Designing a nanobody against an MGMT family protein

The target is an MGMT family protein from Ignisphaera aggregans, possibly a single domain of it: MPITVIEIYRNNILVRKALYEDLKELIYTLVQLIPIGHVVTYSDIAKILGINPRLVGIILSKNNQPIIIPCHRVISSKGLGGYTLLGKKALNLKNELLQIESRGRIAKINLCDYLGLNKLCERHRKL

The starting nanobody is: QVQLVESGGGLAQAGGSLRLSCAASGRISDDYDDAWFRQPPGKEREFVAAGNKKGVYDYYADSVKGRFTISRDNAKNTVYLQMNSLKPEDTAVYYCAALPWDGDDDDDDDDYWGQGTQVTVSS

Residues are numbered sequentially along each chain, without an antibody numbering scheme. All structures and changes in binding described here are predictions, not measurements.

The binder's framework and CDR2 cover a largely hydrophobic patch that includes target Ala18, Tyr20, Leu23, Ile51, Leu55 and Ile58. Its aspartate-rich CDR3 runs past target Asn52 and Arg54 toward the loop at Ser76. Each step mutates the working design, the best so far, and is compared with it.

What does Lys54Arg do in CDR2? Predicted affinity is essentially unchanged, and the lysine stays. Both positively charged side chains only graze target Leu127, so the swap adds little here.

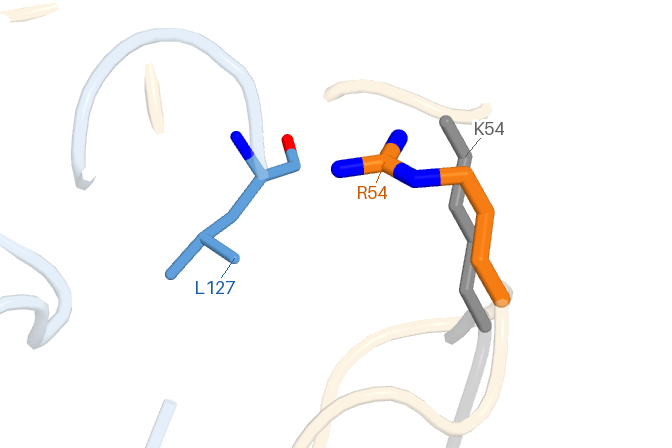
Lys54Arg near target Leu127, with the old side chain in gray, the new one in orange and target residues in blue. In every panel, a dashed line is a polar contact in that particular model; some don't hold up in repeat predictions, and the text doesn't count them.

How does Tyr59Phe/Leu99Asp/Pro100Phe fare? It is predicted to weaken binding greatly and is dropped. In the working design, CDR2's Tyr59 rests against target Ala18, Leu23 and Ile51. CDR3's Leu99 and Pro100 lie against target Arg54, and the Leu99 backbone hydrogen-bonds to target Asn52. The variant has no reliable pose, and the loss cannot be pinned on one mutation.

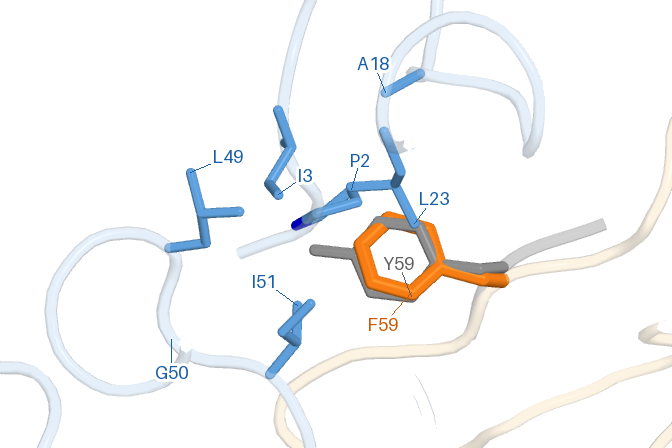
Tyr59Phe among target Ala18, Leu23 and Ile51.

What about Tyr59His/Leu99Phe/Asp105Thr? This variant underperforms in silico and is set aside. It puts a smaller polar ring at 59, a bulkier side chain at 99 and a neutral one at CDR3 position 105, where aspartate skims target Arg54, Ser76 and Ser77. Its placement is too uncertain to reveal new contacts.

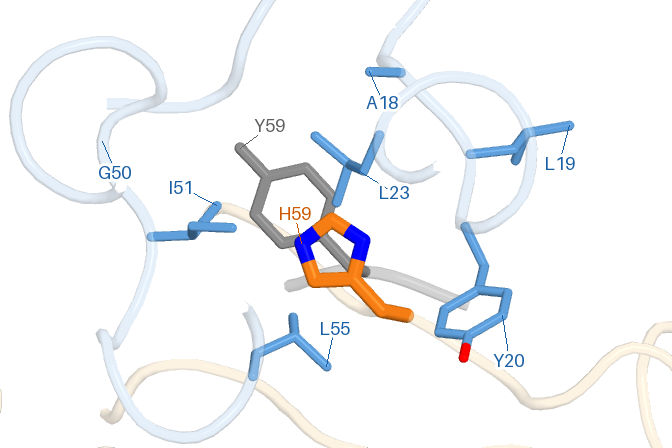
Tyr59His beside target Ala18, Leu23 and Ile51.

What happens with Tyr59Asp alone? Predicted affinity decreases sharply, so tyrosine stays. No dependable pose emerges, but this step isolates the position. A short, charged side chain probably cannot replace a ring against the nonpolar surface of target Ala18, Leu23 and Ile51.

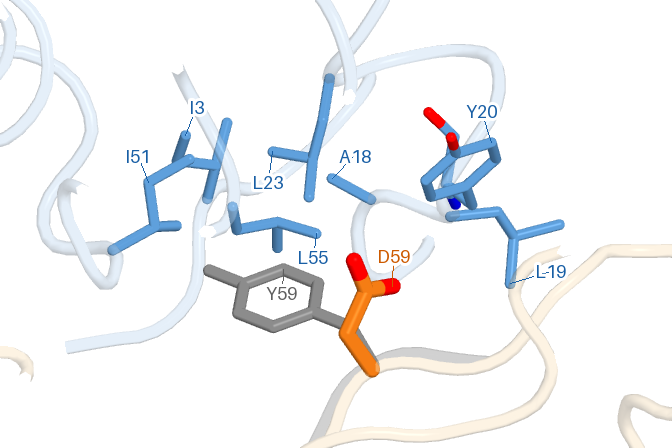
Tyr59Asp laid onto the earlier design's pose, with target Ala18, Leu23 and Ile51.

Does Asp104Tyr make a difference in CDR3? Predicted binding holds about level, and the mutation is not adopted. The aspartate's backbone hydrogen-bonds to target Ser76 and Ser77, and tyrosine keeps a backbone bond to Ser77. Reliance on the backbone may explain the tolerance at this stage.

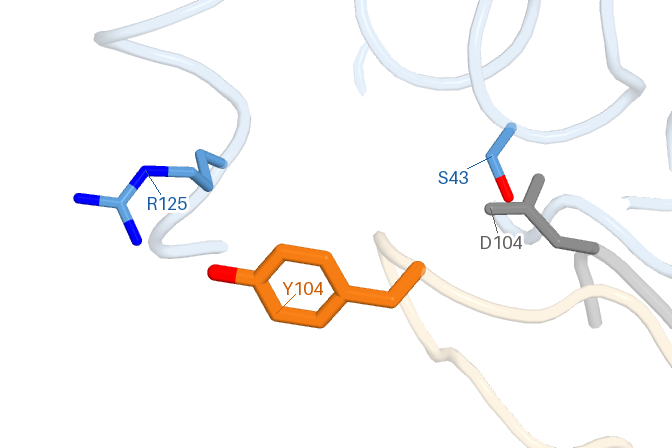
Asp104Tyr with target Ser43 and Arg125, the old binder laid onto the new pose.

And Trp101Ile, in the same loop? The modelled interface is about as good as before, and tryptophan is retained. Its ring covers target Gly50 through Pro53, whereas isoleucine only brushes Asn52 and Pro53. Framework Arg45 also loses its backbone bond to target Lys62. The contacts do not explain why this costs so little.

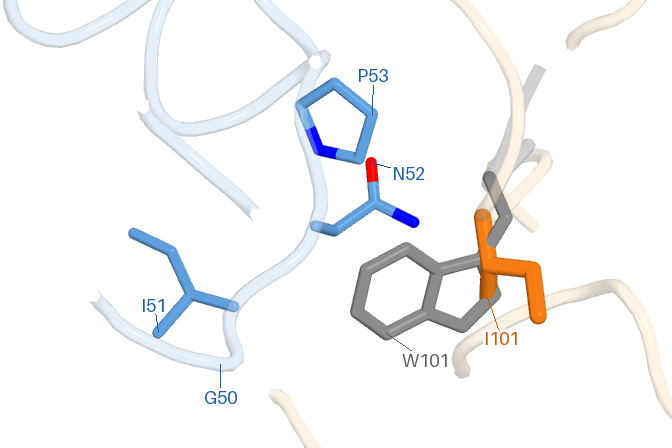
Trp101Ile beside target Gly50, Ile51, Asn52 and Pro53.

Where does Asp33Glu/Pro100His/Asp108Arg lead? The modelled interface deteriorates severely, and the set is discarded. It lengthens CDR1's Asp33, which hydrogen-bonds to target Asn52, replaces the proline lying against target Arg54, and puts a positive charge near that same arginine. Any of these could hurt, and there is no trustworthy pose to examine.

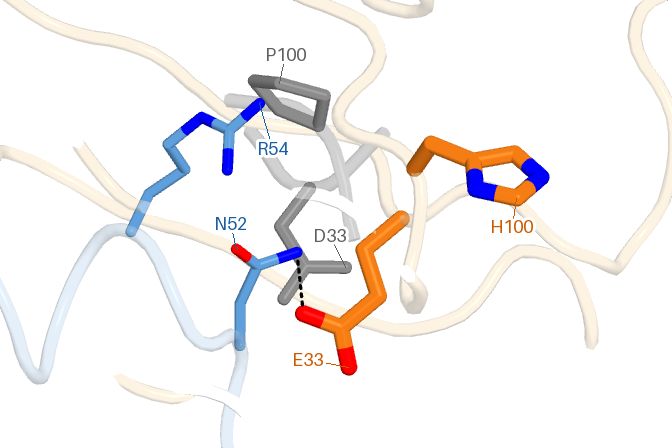
Asp33Glu and Pro100His with target Asn52 and Arg54.

What comes of Tyr59Leu/Leu99Glu/Asp106Asn? It is predicted to impair binding heavily and is not kept. Position 59 loses its ring, position 99 gains a charge, and CDR3's Asp106, which contacts target Tyr42 and hydrogen-bonds to the Gly82 backbone, becomes neutral. With the pose unresolved, their separate effects are unknown.

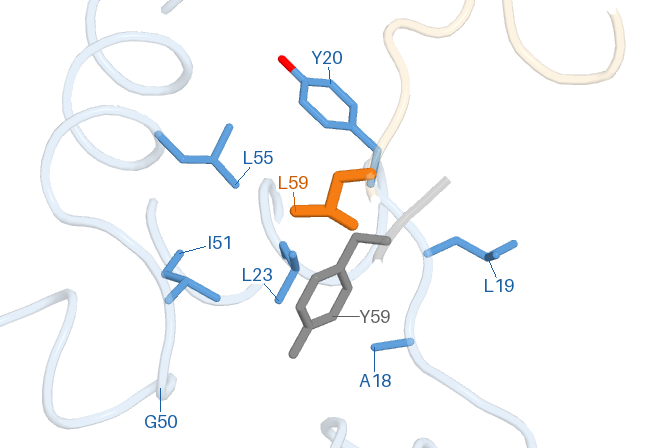
Tyr59Leu among target Ala18, Leu23 and Ile51.

How does Tyr57Phe/Tyr59Met/Asp108Leu compare? Predicted affinity hardly moves, so the working design stands. CDR2 position 57 loses its contact with target Pro2 and its hydrogen bond to the Gly50 backbone, and framework Phe47 leaves target Leu55. However, Met59 nestles against target Tyr20 and Leu23, and Leu108 moves from the fringe of target Arg54 onto Gly57. Gains and losses may cancel.

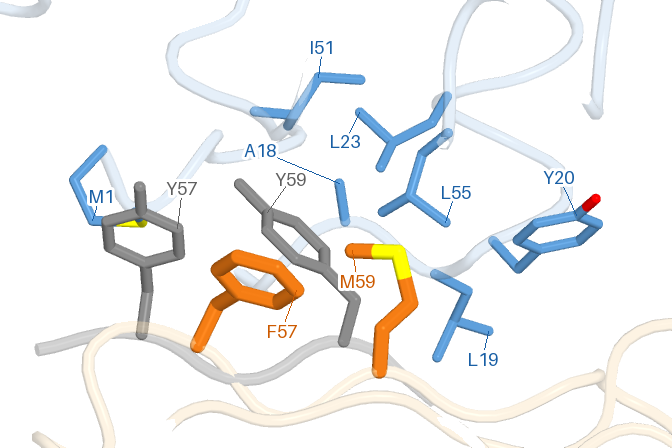
Tyr59Met and Tyr57Phe with target Met1, Tyr20 and Leu23.

What is the effect of Gly55Arg in CDR2? Predicted affinity increases, and this becomes the working design. Neither residue makes a lasting contact with the target. Elsewhere, binder Asp62 gains a backbone hydrogen bond to target Glu21, while binder Lys65 approaches the like-charged target Arg16. These changes do not clearly explain the gain.

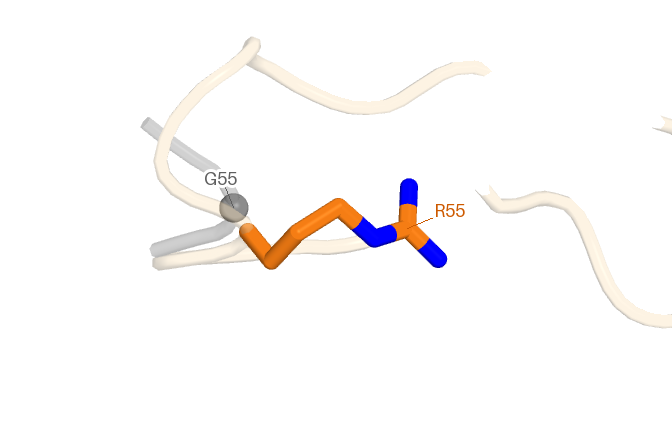
Gly55Arg, with no target residue close enough to be drawn.

What follows from Tyr57Phe/Tyr59Arg/Pro100Gln? The variant underperforms in silico and is dropped. Phe57 gives up light contacts around target Gly50, Arg59 fails to hold the hydrophobic patch, and Gln100 trades packing on target Arg54 for a backbone hydrogen bond. The binder shifts, gaining CDR3 contacts such as a salt bridge from Asp104 to target Lys47, but losing framework bonds to target Lys62 and Tyr20.

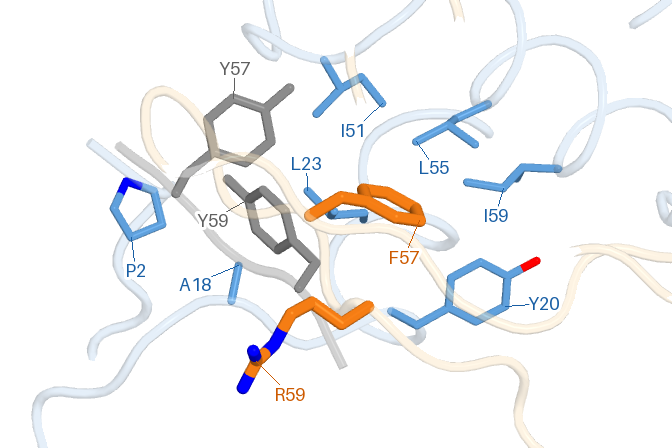
Tyr59Arg and Tyr57Phe with target Pro2, Ala18, Leu23 and Ile51.

How does CDR3 respond to Asp105Gly? The mutation is predicted to strengthen binding and is carried forward. Asp105 has been forming a salt bridge with target Lys78, whereas glycine sits lightly by target Tyr42, Pro53, Arg54 and Gly57. Binder Asp104 now lies against Lys78, Arg55 reaches target Leu127, and Tyr59 hydrogen-bonds to the target Ile3 backbone, though Pro100 stops packing on target Arg54. Glycine's flexibility may let the binder settle better.

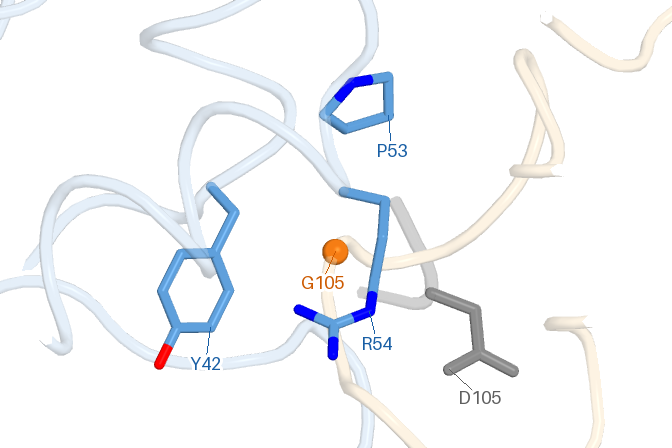
Asp105Gly with target Tyr42, Pro53 and Arg54, the old binder laid onto the new pose.

What does Lys54Arg/Tyr57Gly/Pro100Asp bring? Predicted affinity decreases, and the set is not retained. Binder Arg54 gains a contact with target Leu127, Gly57 trades a faint touch on target Asn52 for one on Pro2, and binder Arg55 bonds to the target Gly50 backbone. But position 100 loses the backbone hydrogen bond it now makes to target Asn52, and binder Asp33 stops packing there.

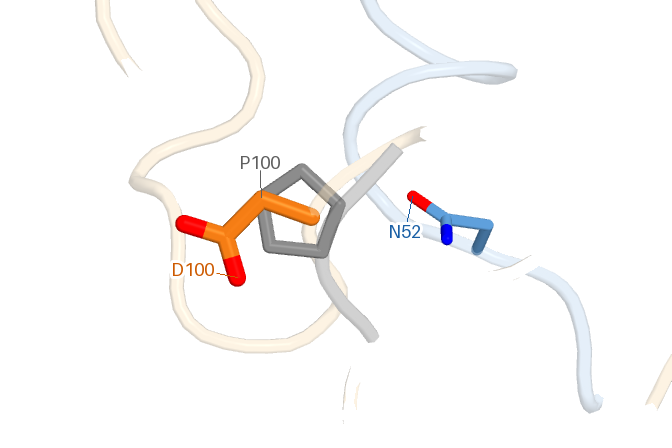
Pro100Asp next to target Asn52.

And Lys54Arg/Val56Gly/Tyr57Gly? This combination outperforms the working design in silico and replaces it. Binder Arg54 again meets target Leu127, and Gly56, unlike the valine, lightly touches target Met1 and Pro2. Binder Arg55 hydrogen-bonds to the Met1 backbone, and binder Asn52 to the target Gly50 backbone, although Tyr59 leaves target Ile51. The glycines may let CDR2 fit closer. The contrast with the previous step could reflect adding Gly56, keeping Pro100, or both.

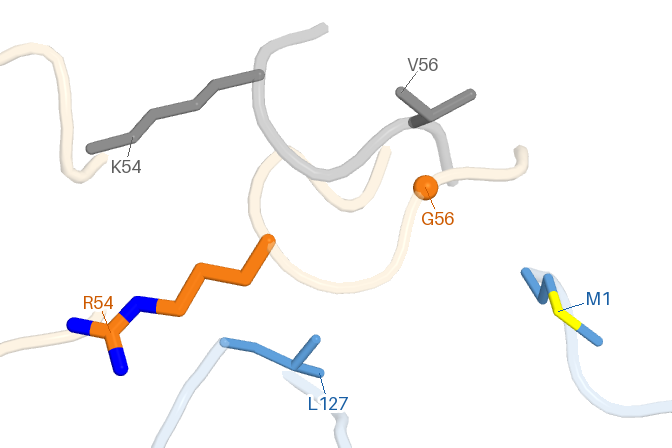
Val56Gly and Lys54Arg with target Met1 and Leu127.

What does Asp109Phe change in CDR3? The modelled interface deteriorates, so aspartate stays. It lies against target Arg54, where a negative charge is plausibly welcome, while phenylalanine finds no stable partner. Binder Arg55 also loses hydrogen bonds to target Met1, Leu49 and His124.

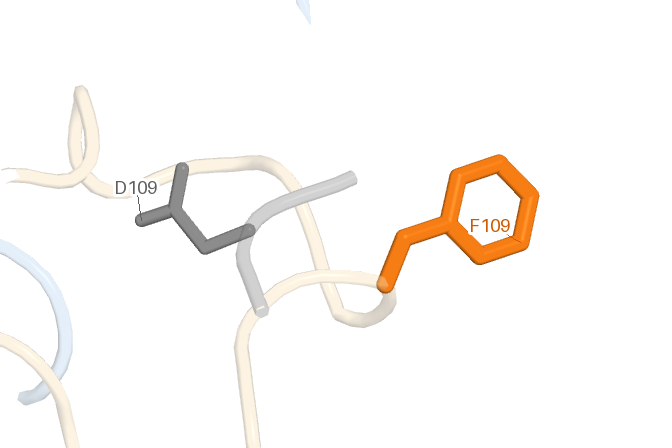
Asp109Phe, the old binder laid onto the new pose, with no target residue close enough to be drawn.

How does Asn52Val play out in the binder's CDR2? It is predicted to impair binding and is rejected. Valine's side chain cannot make the asparagine's hydrogen bond to the target Gly50 backbone and merely grazes that residue. Nearby Arg55 loses its bonds to target Leu49 and His124.

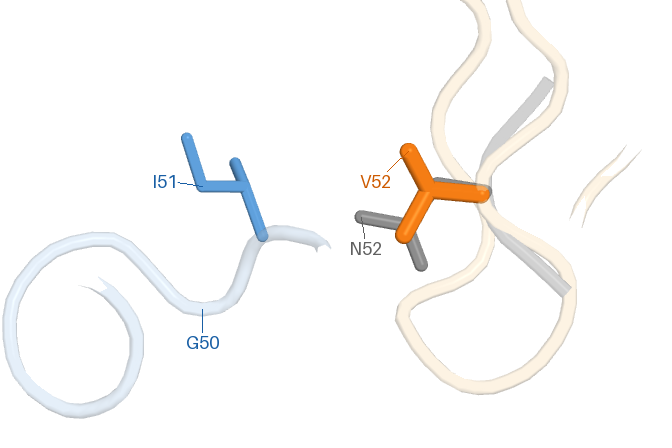
Binder Asn52Val beside target Gly50 and Ile51.

What about Asn52His at the same position? Predicted affinity decreases here too, and asparagine remains. Histidine is polar, yet it misses target Gly50 and only brushes target Asn52, while binder Arg55 again loses hydrogen bonds. Taken with valine, this suggests that the amide's size and geometry help position CDR2.

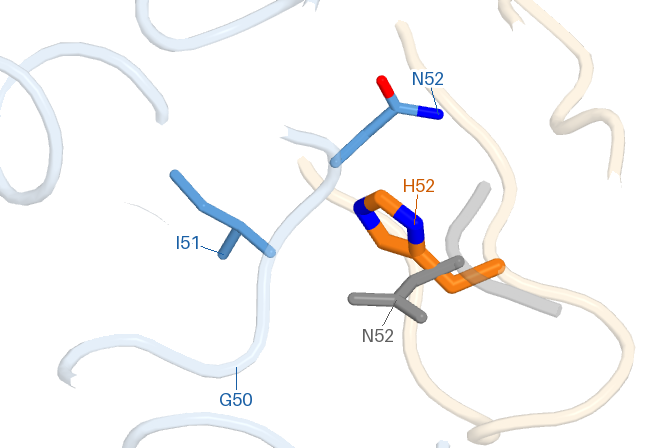
Binder Asn52His with target Gly50, Ile51 and Asn52.

What happens with Asp104Val? The mutation is predicted to weaken binding and is not kept. Asp104 now lies against target Ser76 and Lys78 and hydrogen-bonds to Ser77, whereas valine only skims target Arg54. Binder Asp107 also loses its salt bridge to target Lys89. Tyrosine, tolerated in an earlier design, kept a bond to Ser77, so staying attached to this loop may be what matters.

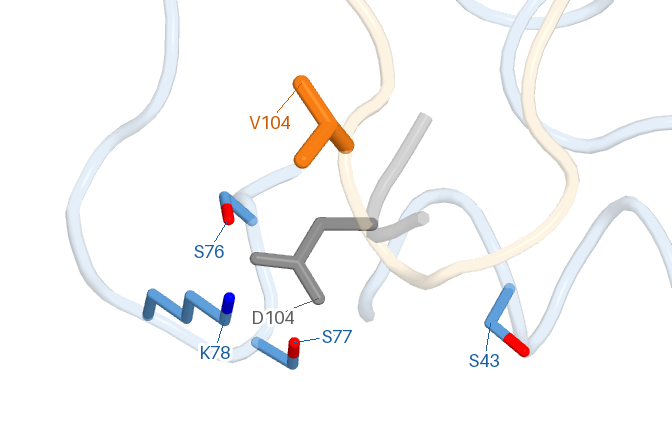
Asp104Val with target Ser43, Ser76, Ser77 and Lys78.

The best design overall carries Lys54Arg/Gly55Arg/Val56Gly/Tyr57Gly/Asp105Gly. It far outperforms the starting nanobody in silico, and its interface is modelled with confidence: QVQLVESGGGLAQAGGSLRLSCAASGRISDDYDDAWFRQPPGKEREFVAAGNKRRGGDYYADSVKGRFTISRDNAKNTVYLQMNSLKPEDTAVYYCAALPWDGDGDDDDDDYWGQGTQVTVSS

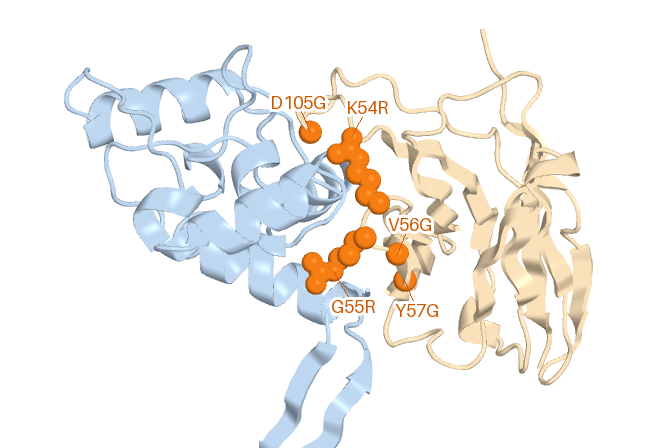
The final complex, with the target in pale blue, the binder in pale orange and side chains that differ from the start as orange spheres.

What does this target want from a binder? The predictions favor a large, uncharged side chain at binder position 59, facing target Ala18 and Leu23. Tyrosine serves well, and methionine is tolerated in one combination. Framework Phe37 and Phe47 cover the neighboring hydrophobic surface, while Glu44 and Arg45 hold target Lys62. In CDR2, they favor asparagine at 52 to bond with target Gly50, and arginine at 55, which ultimately reaches target Met1, Leu49 and His124. Arg54, Gly56 and Gly57 are supported as a group.

In CDR3, the predictions favor glycine at 105 and aspartate at 104 and 109, within an acidic loop that meets target Arg54, Lys78 and Lys89. Leu99 and Pro100 are prudent to keep, since every variant changing them underperforms in silico, though always alongside other mutations. The changes to avoid are a charge at 59, valine or histidine at 52, valine at 104 and phenylalanine at 109.